Engineer: The target is caspase-1-A-like from Acipenseroidei, and the binder is a nanobody.
Target sequence: MYLFSHAVFFSVCRSSQPPVQRLMAMRKDFIEGVNVSVIGSLLDDLLQIRVLNDSEVEAVKQGETCTSAKARNLIDMVRKKGSEASKALLSKLEKRDPMFYKSLETV
Starting nanobody: QVQLAETGGGLVQPGGARTLSCAASESILGFSKMGWYRQAPGKPRELVAEITSDGYRNYGDSLKGRFTISRDNAANTVNLQMNNLAPEDTALYYCNAVVILEDGAIDYWGQGTQVTVSS

Modelled complex:
């Protein structure tokens, strides 16, 4: 079943997909486009709501050397935690960098 | 109000196996995730395994693939199968349930069940 009959859904197909699938769909563009300050903010947000623990946050911050590697670790870690974690990342990303978030939904 | 009851602990020989079970007083479908933590003497509490309401599993780094978490929605339980147990697995094992909120989380904890691996 598809919700889209093209343009009428204005990227709703991505936003109406299960959150895990939404993260998979935006994975490449997220990795290539997110800035490091937003990654830091996302880590803080996800730690606060218990999507991530201290060890996982540290792995992203200190276990990776470049921004794209940090982004890859973050999105893959959250995606593998399931739908509620994935929904949380999407929500926090929209709050922290709304223009970037919008660009991910339209691509 | 929410109660989590752990069973299955006790003394086990090295190389042995154990299944821990956690029964919830309310439907486990209402939690974002459930899981197991453990705390050995003199160490901080650490994640052993967790499972989300939609079946995603996450394991602590130190377990080397020896533990498996599963959920039984009909029995309203979350189970931890532990294989090839070693003395370093000796700890108090806690059941945990989490409700994720917009700006925080609610945690529920059981009393814990002791697993002691001899030698």
């Amino acid at each position: 079943m598809y919700l889209f009959s093209h343009a009428v859904f204005f990227s709703v197909c991505r936003s109406s997909q299960p959150p895990v699938q939404r993260l998979m769909a935006m994975r490449k563009d997220f990795i290539e486009g997110v800035n490091v300050s937003v990654i830091g903010s996302l880590l803080d947000d996800l730690l606060q709501i218990r999507v991530l623990n201290d060890s996982e946050v540290e792995a992203v911050k200190q276990g990776e050397t470049c921004t794209s590697a940090k982004a890859r670790n973050l999105i893959d870690m959250v995606r593998k935690k399931g739908s509620e974690a994935s929904k949380a990342l999407l929500s926090k990303l929209e709050k922290r960098d709304p223009m970037f978030y919008k660009s991910l939904e339209t691509v | 109000q929410v109660q989590l009851a752990e069973t299955g602990g006790g003394l086990v020989q090295p190389g042995g196996a154990r299944t821990l079970s956690c029964a919830a007083s309310e439907s486990i479908l209402g939690f974002s995730k459930m899981g197991w933590y453990r705390q050995a003497p003199g160490k901080p509490r650490e994640l052993v395994a967790e499972i989300t309401s939609d079946g995603y599993r996450n394991y602590g780094d130190s377990l080397k693939g020896r533990f498996t978490i599963s959920r039984d929605n009909a029995a309203n339980t979350v189970n931890l199968q532990m294989n090839n147990l070693a003395p370093e697995d000796t700890a108090l094992y806690y059941c945990n349930a989490v409700v994720i909120l917009e700006d925080g989380a609610i945690d529920y904890w059981g009393q814990g069940t002791q697993v002691t691996v001899s030698s």

Analyst: Every structure and every verdict on binding here comes from a computed prediction of the interface, and none of it has been measured.

Engineer: The first change is Gly104Ile, in CDR3. How does it fare against the starting design?

Analyst: It is predicted to bind much more weakly, so the starting design remains the incumbent. Numbering simply runs along each chain. The binder's Gly104 sits lightly against the target's Gln48 and Ile49. With isoleucine, the model finds no placement it trusts, so there are no new contacts to read. A likely reason is bulk: glycine has no side chain, and a large branched one may not fit there.

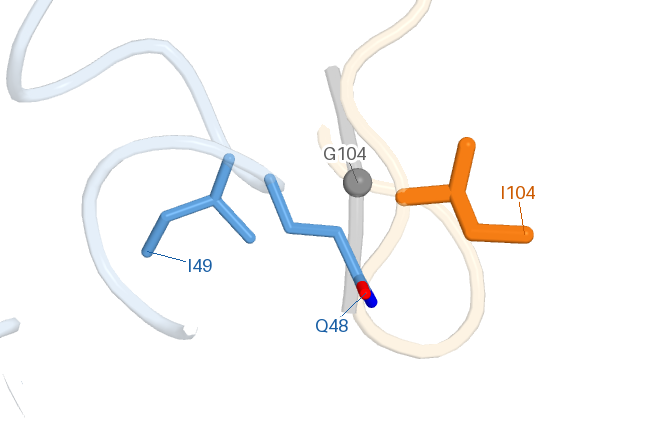
Close-up of Gly104Ile, with the old side chain in gray, the new one in orange and the target's Gln48 and Ile49 in blue. In every panel, a dashed line is a polar contact in that particular model; a bond that most other predictions lack is treated as absent in the text.

Engineer: Next, from the same incumbent, a design with two changes: Ser32Asp in CDR1 and Asp54Ile in CDR2.

Analyst: Computed binding goes down sharply, and the incumbent stays. In it, the binder's Ser32 hydrogen-bonds to the target's Glu84, while Asp54 hydrogen-bonds to both the side chain and the backbone of the target's Ser83. The modelled complex is no longer reliable once both are changed. Asp32 would probably repel Glu84, and Ile54 has no polar group to offer Ser83, but the pair can't be separated.

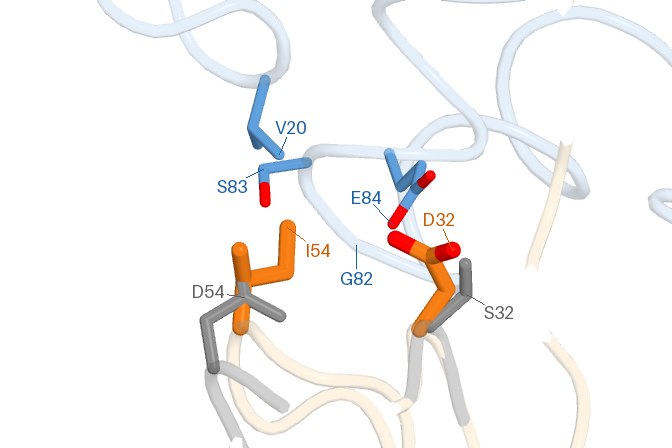
Asp54Ile and Ser32Asp laid onto the earlier design's pose, near the target's Val20, Gly82, Ser83 and Glu84.

Engineer: What about Asp54Tyr in CDR2 together with Asp103Gly in CDR3?

Analyst: A large predicted loss, so neither change is kept. Asp54 has the Ser83 bonds just described. The binder's Asp103 forms a salt bridge with the target's Lys92, and its backbone hydrogen-bonds to Gln48. No dependable pose emerges for the new design. Glycine can't replace the lost negative charge opposite Lys92, which may be part of the trouble; how much Tyr54 adds is unknown.

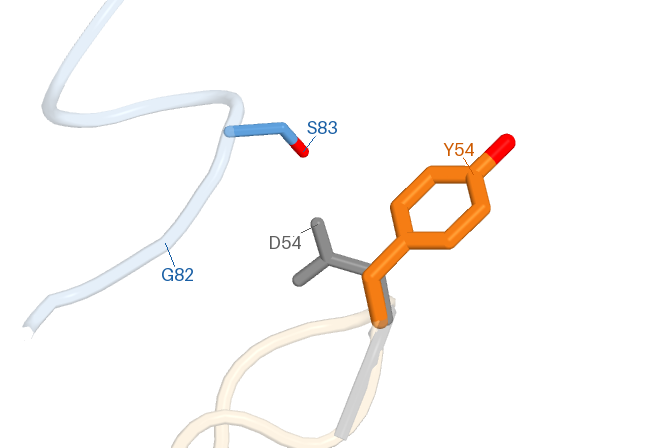
Asp54Tyr laid onto the earlier design's pose, near the target's Gly82 and Ser83.

Engineer: Now a single change in CDR3, Ala105Glu.

Analyst: This one is predicted to be very harmful, and the incumbent holds. The binder's Ala105 rests against the target's Ile49 and Arg50. With glutamate the model has no settled answer for how the two proteins meet. Arg50 might have welcomed a negative charge, yet the greasy Ile49 beside it would not, and that mismatch is a plausible cause.

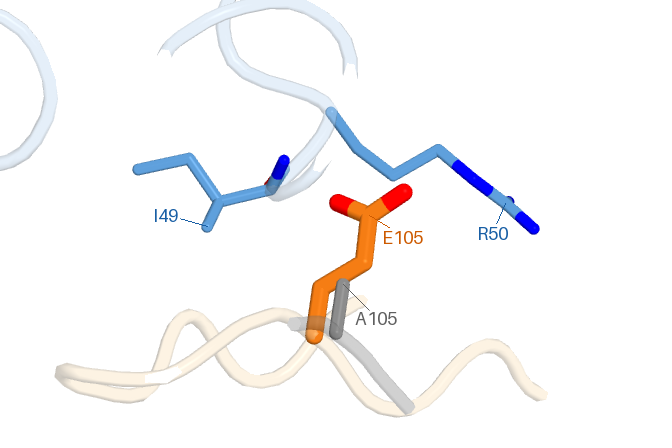
Ala105Glu laid onto the earlier design's pose, near the target's Ile49 and Arg50.

Engineer: Asn58Thr, in CDR2?

Analyst: The design ranks higher and becomes the new incumbent. On paper the swap costs something: Asn58 hydrogen-bonds to the target's Glu56, whereas Thr58 makes only light contact with Glu56 and Lys81. Elsewhere, the binder's Glu50 loses its salt bridge with Lys81, and Tyr56 no longer packs against Gly82. In return, Thr52 hydrogen-bonds to the backbone of Lys81, and Lys33 packs along Arg50 despite their like charges. Such a mixed exchange doesn't explain the predicted gain.

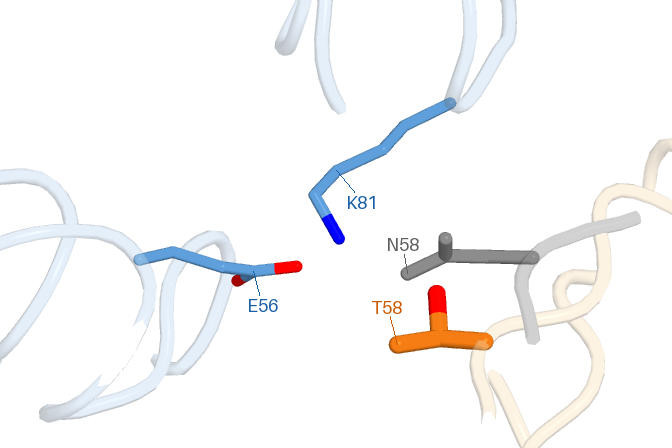
Close-up of Asn58Thr, with the target's Glu56 and Lys81.

Engineer: Starting from that new incumbent, the next design combines Ser32Lys in CDR1 with Asp54Ser in CDR2.

Analyst: It ranks far lower, and the incumbent is unchanged. Ser32 still bonds to Glu84 there, and Asp54 both bonds to Ser83 and touches Gly82. The altered design yields no pose worth interpreting. Lys32 carries a charge opposite to Glu84's, so charge alone would not have warned of this. Ser54 is polar but shorter than aspartate and uncharged, and may serve Ser83 less well. Which change does the damage stays open.

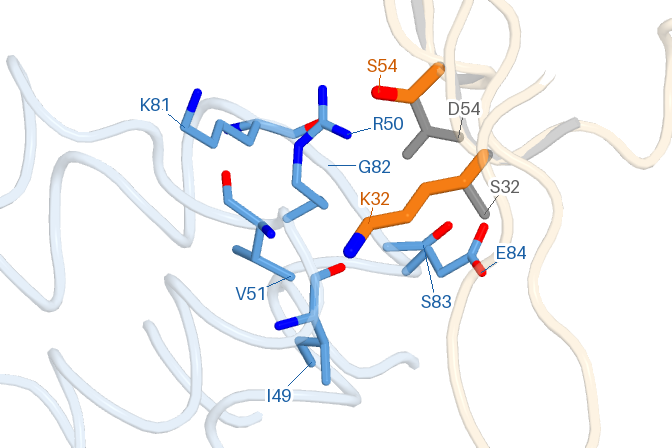
Asp54Ser and Ser32Lys laid onto the earlier design's pose, near the target's Ile49, Arg50, Val51, Lys81, Gly82, Ser83 and Glu84.

Engineer: And Tyr56Leu in CDR2 with Glu102Asp in CDR3?

Analyst: Predicted binding is much weaker, so both are dropped. In the incumbent, the binder's Tyr56 lies against the target's Lys80 and Lys81. Glu102 forms a salt bridge with Lys95, hydrogen-bonds to Ser91, and makes a backbone hydrogen bond to Lys92. After the changes, the interface can't be modelled with confidence. Aspartate keeps the charge but is shorter, and leucine lacks the aromatic ring; either could matter.

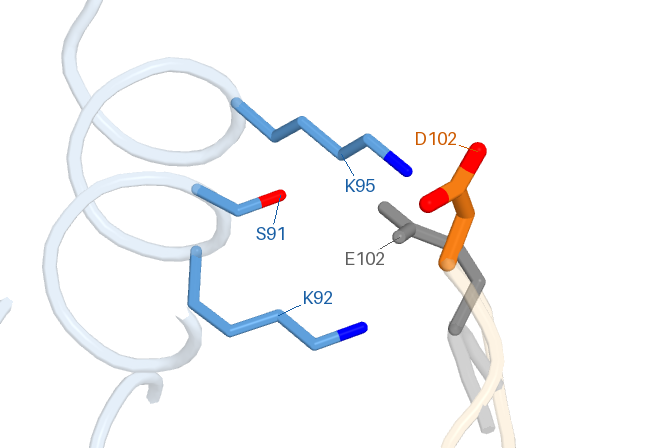
Close-up of Glu102Asp, with the target's Ser91, Lys92 and Lys95.

Engineer: Then a lone CDR3 change, Ile100Pro.

Analyst: Computed binding falls a long way, and isoleucine stays. The binder's Ile100 packs against the target's Ile49 and Val51, a nonpolar match. With proline, the prediction no longer commits to a binding mode. Proline is also nonpolar, so its rigidity, which limits the shapes the loop can take, is the likelier problem.

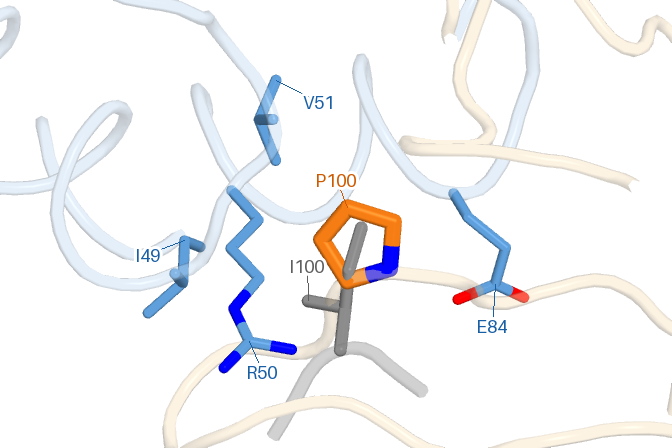
Close-up of Ile100Pro, with the target's Ile49, Arg50, Val51 and Glu84.

Engineer: Ala105Tyr, also in CDR3?

Analyst: That is predicted to be helpful, and the incumbent now carries Tyr105. Like the alanine before it, the tyrosine packs on the target's Ile49 and Arg50, and the binder's Asn96 picks up a hydrogen bond to Arg50. The gain probably reflects the larger aromatic surface that tyrosine lays over the same two residues.

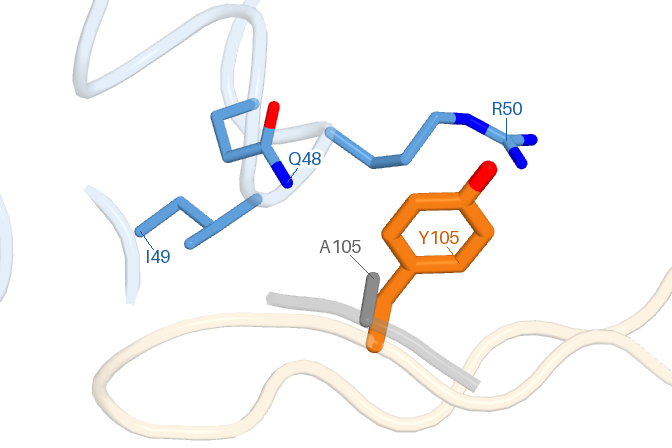
Close-up of Ala105Tyr, with the target's Gln48, Ile49 and Arg50.

Engineer: The following design pairs Lys33Thr in CDR1 with Tyr105Asn in CDR3.

Analyst: A steep predicted loss; the incumbent keeps Lys33 and Tyr105. Lys33 hydrogen-bonds to the backbone of the target's Arg50 and packs along it, even though both are positively charged. Tyr105 covers Ile49 and Arg50. None of this can be traced in the new design, whose pose is too uncertain. Threonine is shorter than lysine, and asparagine gives up the aromatic ring, so reach and surface may both be missing.

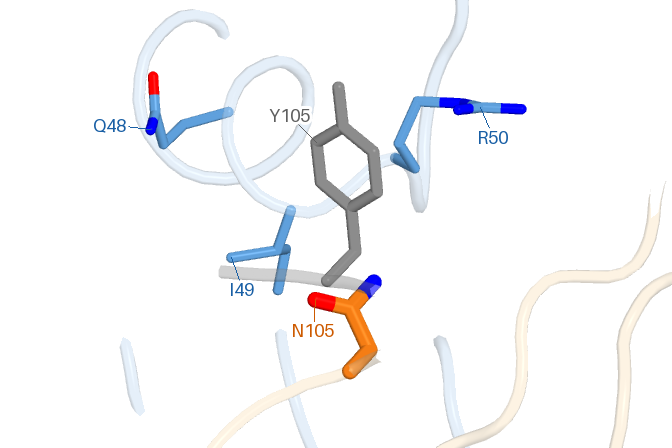
Tyr105Asn laid onto the earlier design's pose, near the target's Gln48, Ile49 and Arg50.

Engineer: Two CDR3 changes together: Ile100Phe and Asp107Glu.

Analyst: The pair is predicted to bind more tightly, and the incumbent takes on both. Phe100 leaves Ile49 and packs on the target's Arg50, Val51 and Glu84. Glu107 preserves the salt bridge that Asp107 had with Arg50. Thr52 also packs on Lys81 now, while Asn96 loses its bond to Arg50. The broad aromatic side chain at 100 may be what helps, but the two changes were never tested apart.

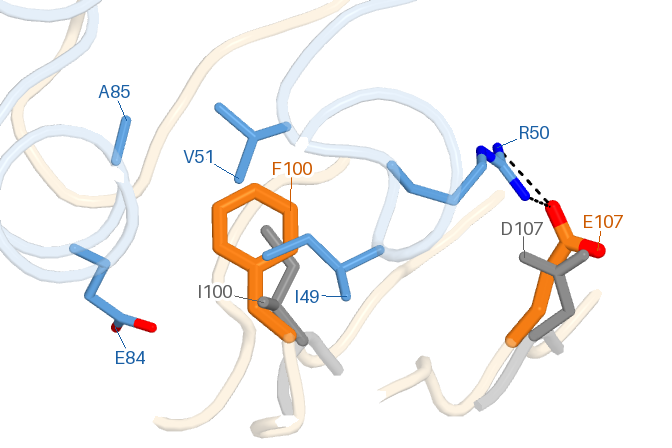
Close-up of Ile100Phe and Asp107Glu, with the target's Ile49, Arg50, Val51, Glu84 and Ala85.

Engineer: How do Thr52Asp in CDR2 and Gly104Ala in CDR3 do on top of that?

Analyst: Together they are predicted to be very harmful, and the incumbent stands. Its Thr52 hydrogen-bonds to the backbone of the target's Lys81 and packs on that residue, while Gly104 only grazes Ile49. The changed design has no trustworthy pose. A negative charge near Lys81 might look attractive, and alanine is small, so the contacts offer no clear reason.

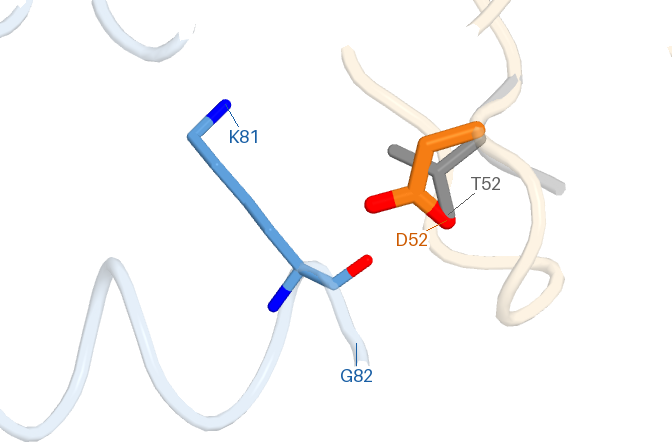
Thr52Asp laid onto the earlier design's pose, near the target's Lys81 and Gly82.

Engineer: Gly104Ser with Ile106Leu, both in CDR3?

Analyst: Computed binding goes up, and the design becomes the incumbent. The contacts hardly show why. Ser104 makes the same faint contact with the target's Ile49 that Gly104 made, and residue 106 has no lasting contact with the target either before or after. Serine is at least small enough to be tolerated at 104, though the credit can't be divided.

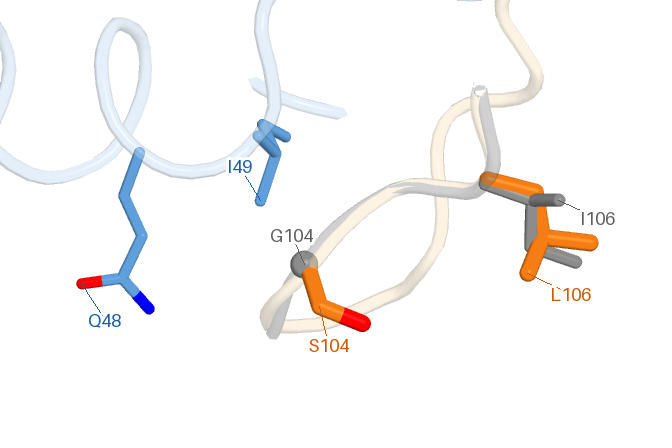
Close-up of Gly104Ser and Ile106Leu, with the target's Gln48 and Ile49.

Engineer: From there, Ser104Pro alone.

Analyst: It ranks much lower, so Ser104 is retained. Pro104 loses the light touch on Ile49. Nearby, the backbone hydrogen bond from Asp103 to Gln48 disappears, and Ser32 packs on Glu84 instead of hydrogen-bonding to it. Some things improve: Asn96 regains a bond to Arg50, Asp54 packs on Ser83, and Glu50 no longer sits near the like-charged Glu56. Proline's stiffness may disturb the loop enough to outweigh them.

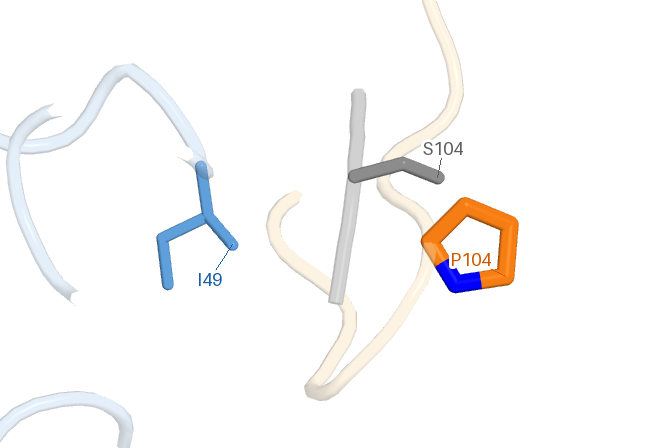
Close-up of Ser104Pro, with the target's Ile49.

Engineer: Next come Ser32Ala in CDR1 and Thr52Ile in CDR2.

Analyst: The predicted loss is large, and neither is carried forward. Ser32's bond to Glu84 and Thr52's bond to the backbone of Lys81 both come from side chains. Alanine and isoleucine can't form hydrogen bonds that way, which plausibly accounts for the drop. The model offers no firm pose to confirm it, nor to say which loss counts for more.

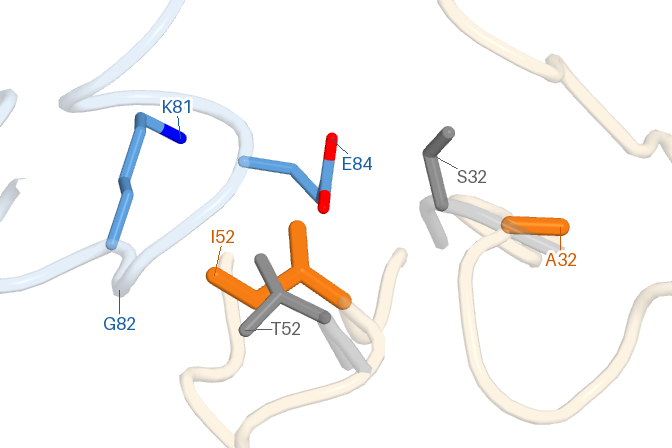
Close-up of Thr52Ile and Ser32Ala, with the target's Lys81, Gly82 and Glu84.

Engineer: Phe31Asn in CDR1, with Thr52Asp in CDR2?

Analyst: Binding is predicted to weaken greatly, leaving the incumbent in place. Phe31 makes only slight contact with the target's Glu84, while Thr52 has its bond and packing at Lys81. Once more the complex can't be placed reliably. Asparagine is smaller and more polar than phenylalanine, but whether that matters is unclear. Thr52Asp has now appeared in two poor designs, each time with a partner, so it is suspect rather than isolated.

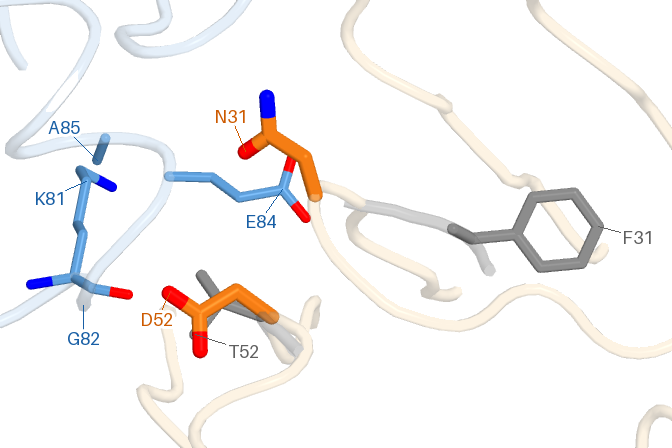
Thr52Asp and Phe31Asn laid onto the earlier design's pose, near the target's Lys81, Gly82, Glu84 and Ala85.

Engineer: A single CDR3 change, Phe100Gly.

Analyst: Very harmful, by the prediction, and Phe100 stays. The ring packs on the target's Arg50, Val51 and Glu84; glycine has no side chain to do so, and confidence in the pose is lost. Since nothing else changes, the result suggests that a substantial side chain is needed here.

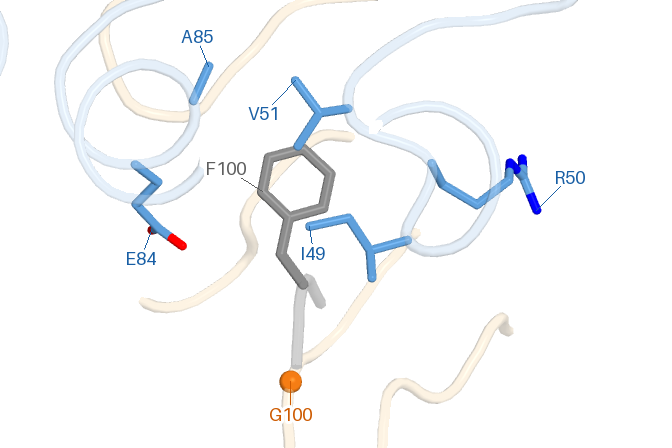
Phe100Gly laid onto the earlier design's pose, near the target's Ile49, Arg50, Val51, Glu84 and Ala85.

Engineer: And Phe31Leu in CDR1 with Leu101Trp in CDR3?

Analyst: This design is predicted to bind far more weakly, and the incumbent survives. Leu31 loses the slight contact with Glu84. Trp101 touches Ile49 as lightly as Leu101 did, for all its size, and Phe100 gains packing on Ala85. These small shifts don't account for so large a drop.

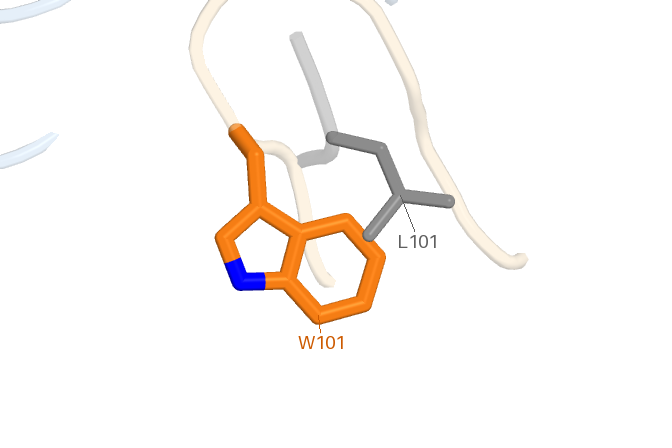
Close-up of Leu101Trp, where no target residue is close enough to be drawn.

Engineer: Which design ends up on top, then?

Analyst: The one that arrived with Gly104Ser and Ile106Leu. It also carries Asn58Thr, Ala105Tyr, Ile100Phe and Asp107Glu, and is predicted to bind far more tightly than the starting nanobody, through a confidently modelled interface.
Final nanobody: QVQLAETGGGLVQPGGARTLSCAASESILGFSKMGWYRQAPGKPRELVAEITSDGYRTYGDSLKGRFTISRDNAANTVNLQMNNLAPEDTALYYCNAVVFLEDSYLEYWGQGTQVTVSS

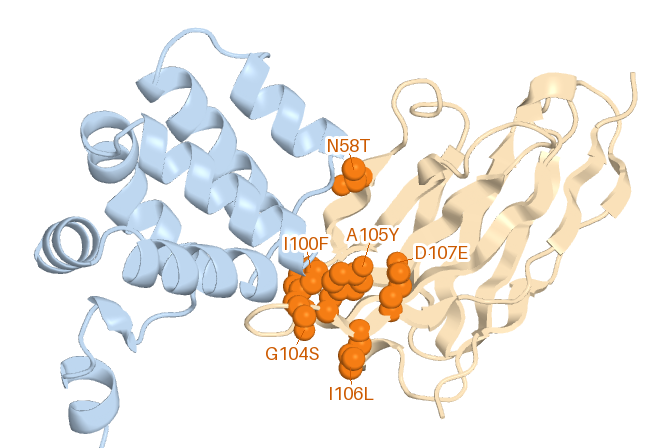
The whole final complex, with the target in pale blue, the binder in pale orange and the side chains that differ from the start as orange spheres.

Engineer: What does this target want from a binder?

Analyst: The predictions favor a CDR3 that joins aromatic packing to negative charge. At 105, tyrosine over Ile49 and Arg50 is the clearest gain, and glutamate there is harmful. At 100, a sizeable nonpolar side chain is favored: phenylalanine does well, though it arrived with Glu107, while proline and glycine each fail alone. Acids at 102, 103 and 107 face the basic Lys95, Lys92 and Arg50, and are worth keeping, although the losses at 102 and 103 came in paired changes.

At 104, small and flexible looks best: isoleucine and proline both fail alone, and serine is accepted alongside Leu106.

In CDR1 and CDR2, the predictions favor keeping Ser32 for Glu84, Lys33 for the backbone of Arg50, Thr52 for the backbone of Lys81, Asp54 for Ser83, and Tyr56 against Lys80 and Lys81. Every replacement tried at these positions came with a partner, so that advice is cautious. Threonine at 58 is favored on its own evidence, even though its contacts don't say why.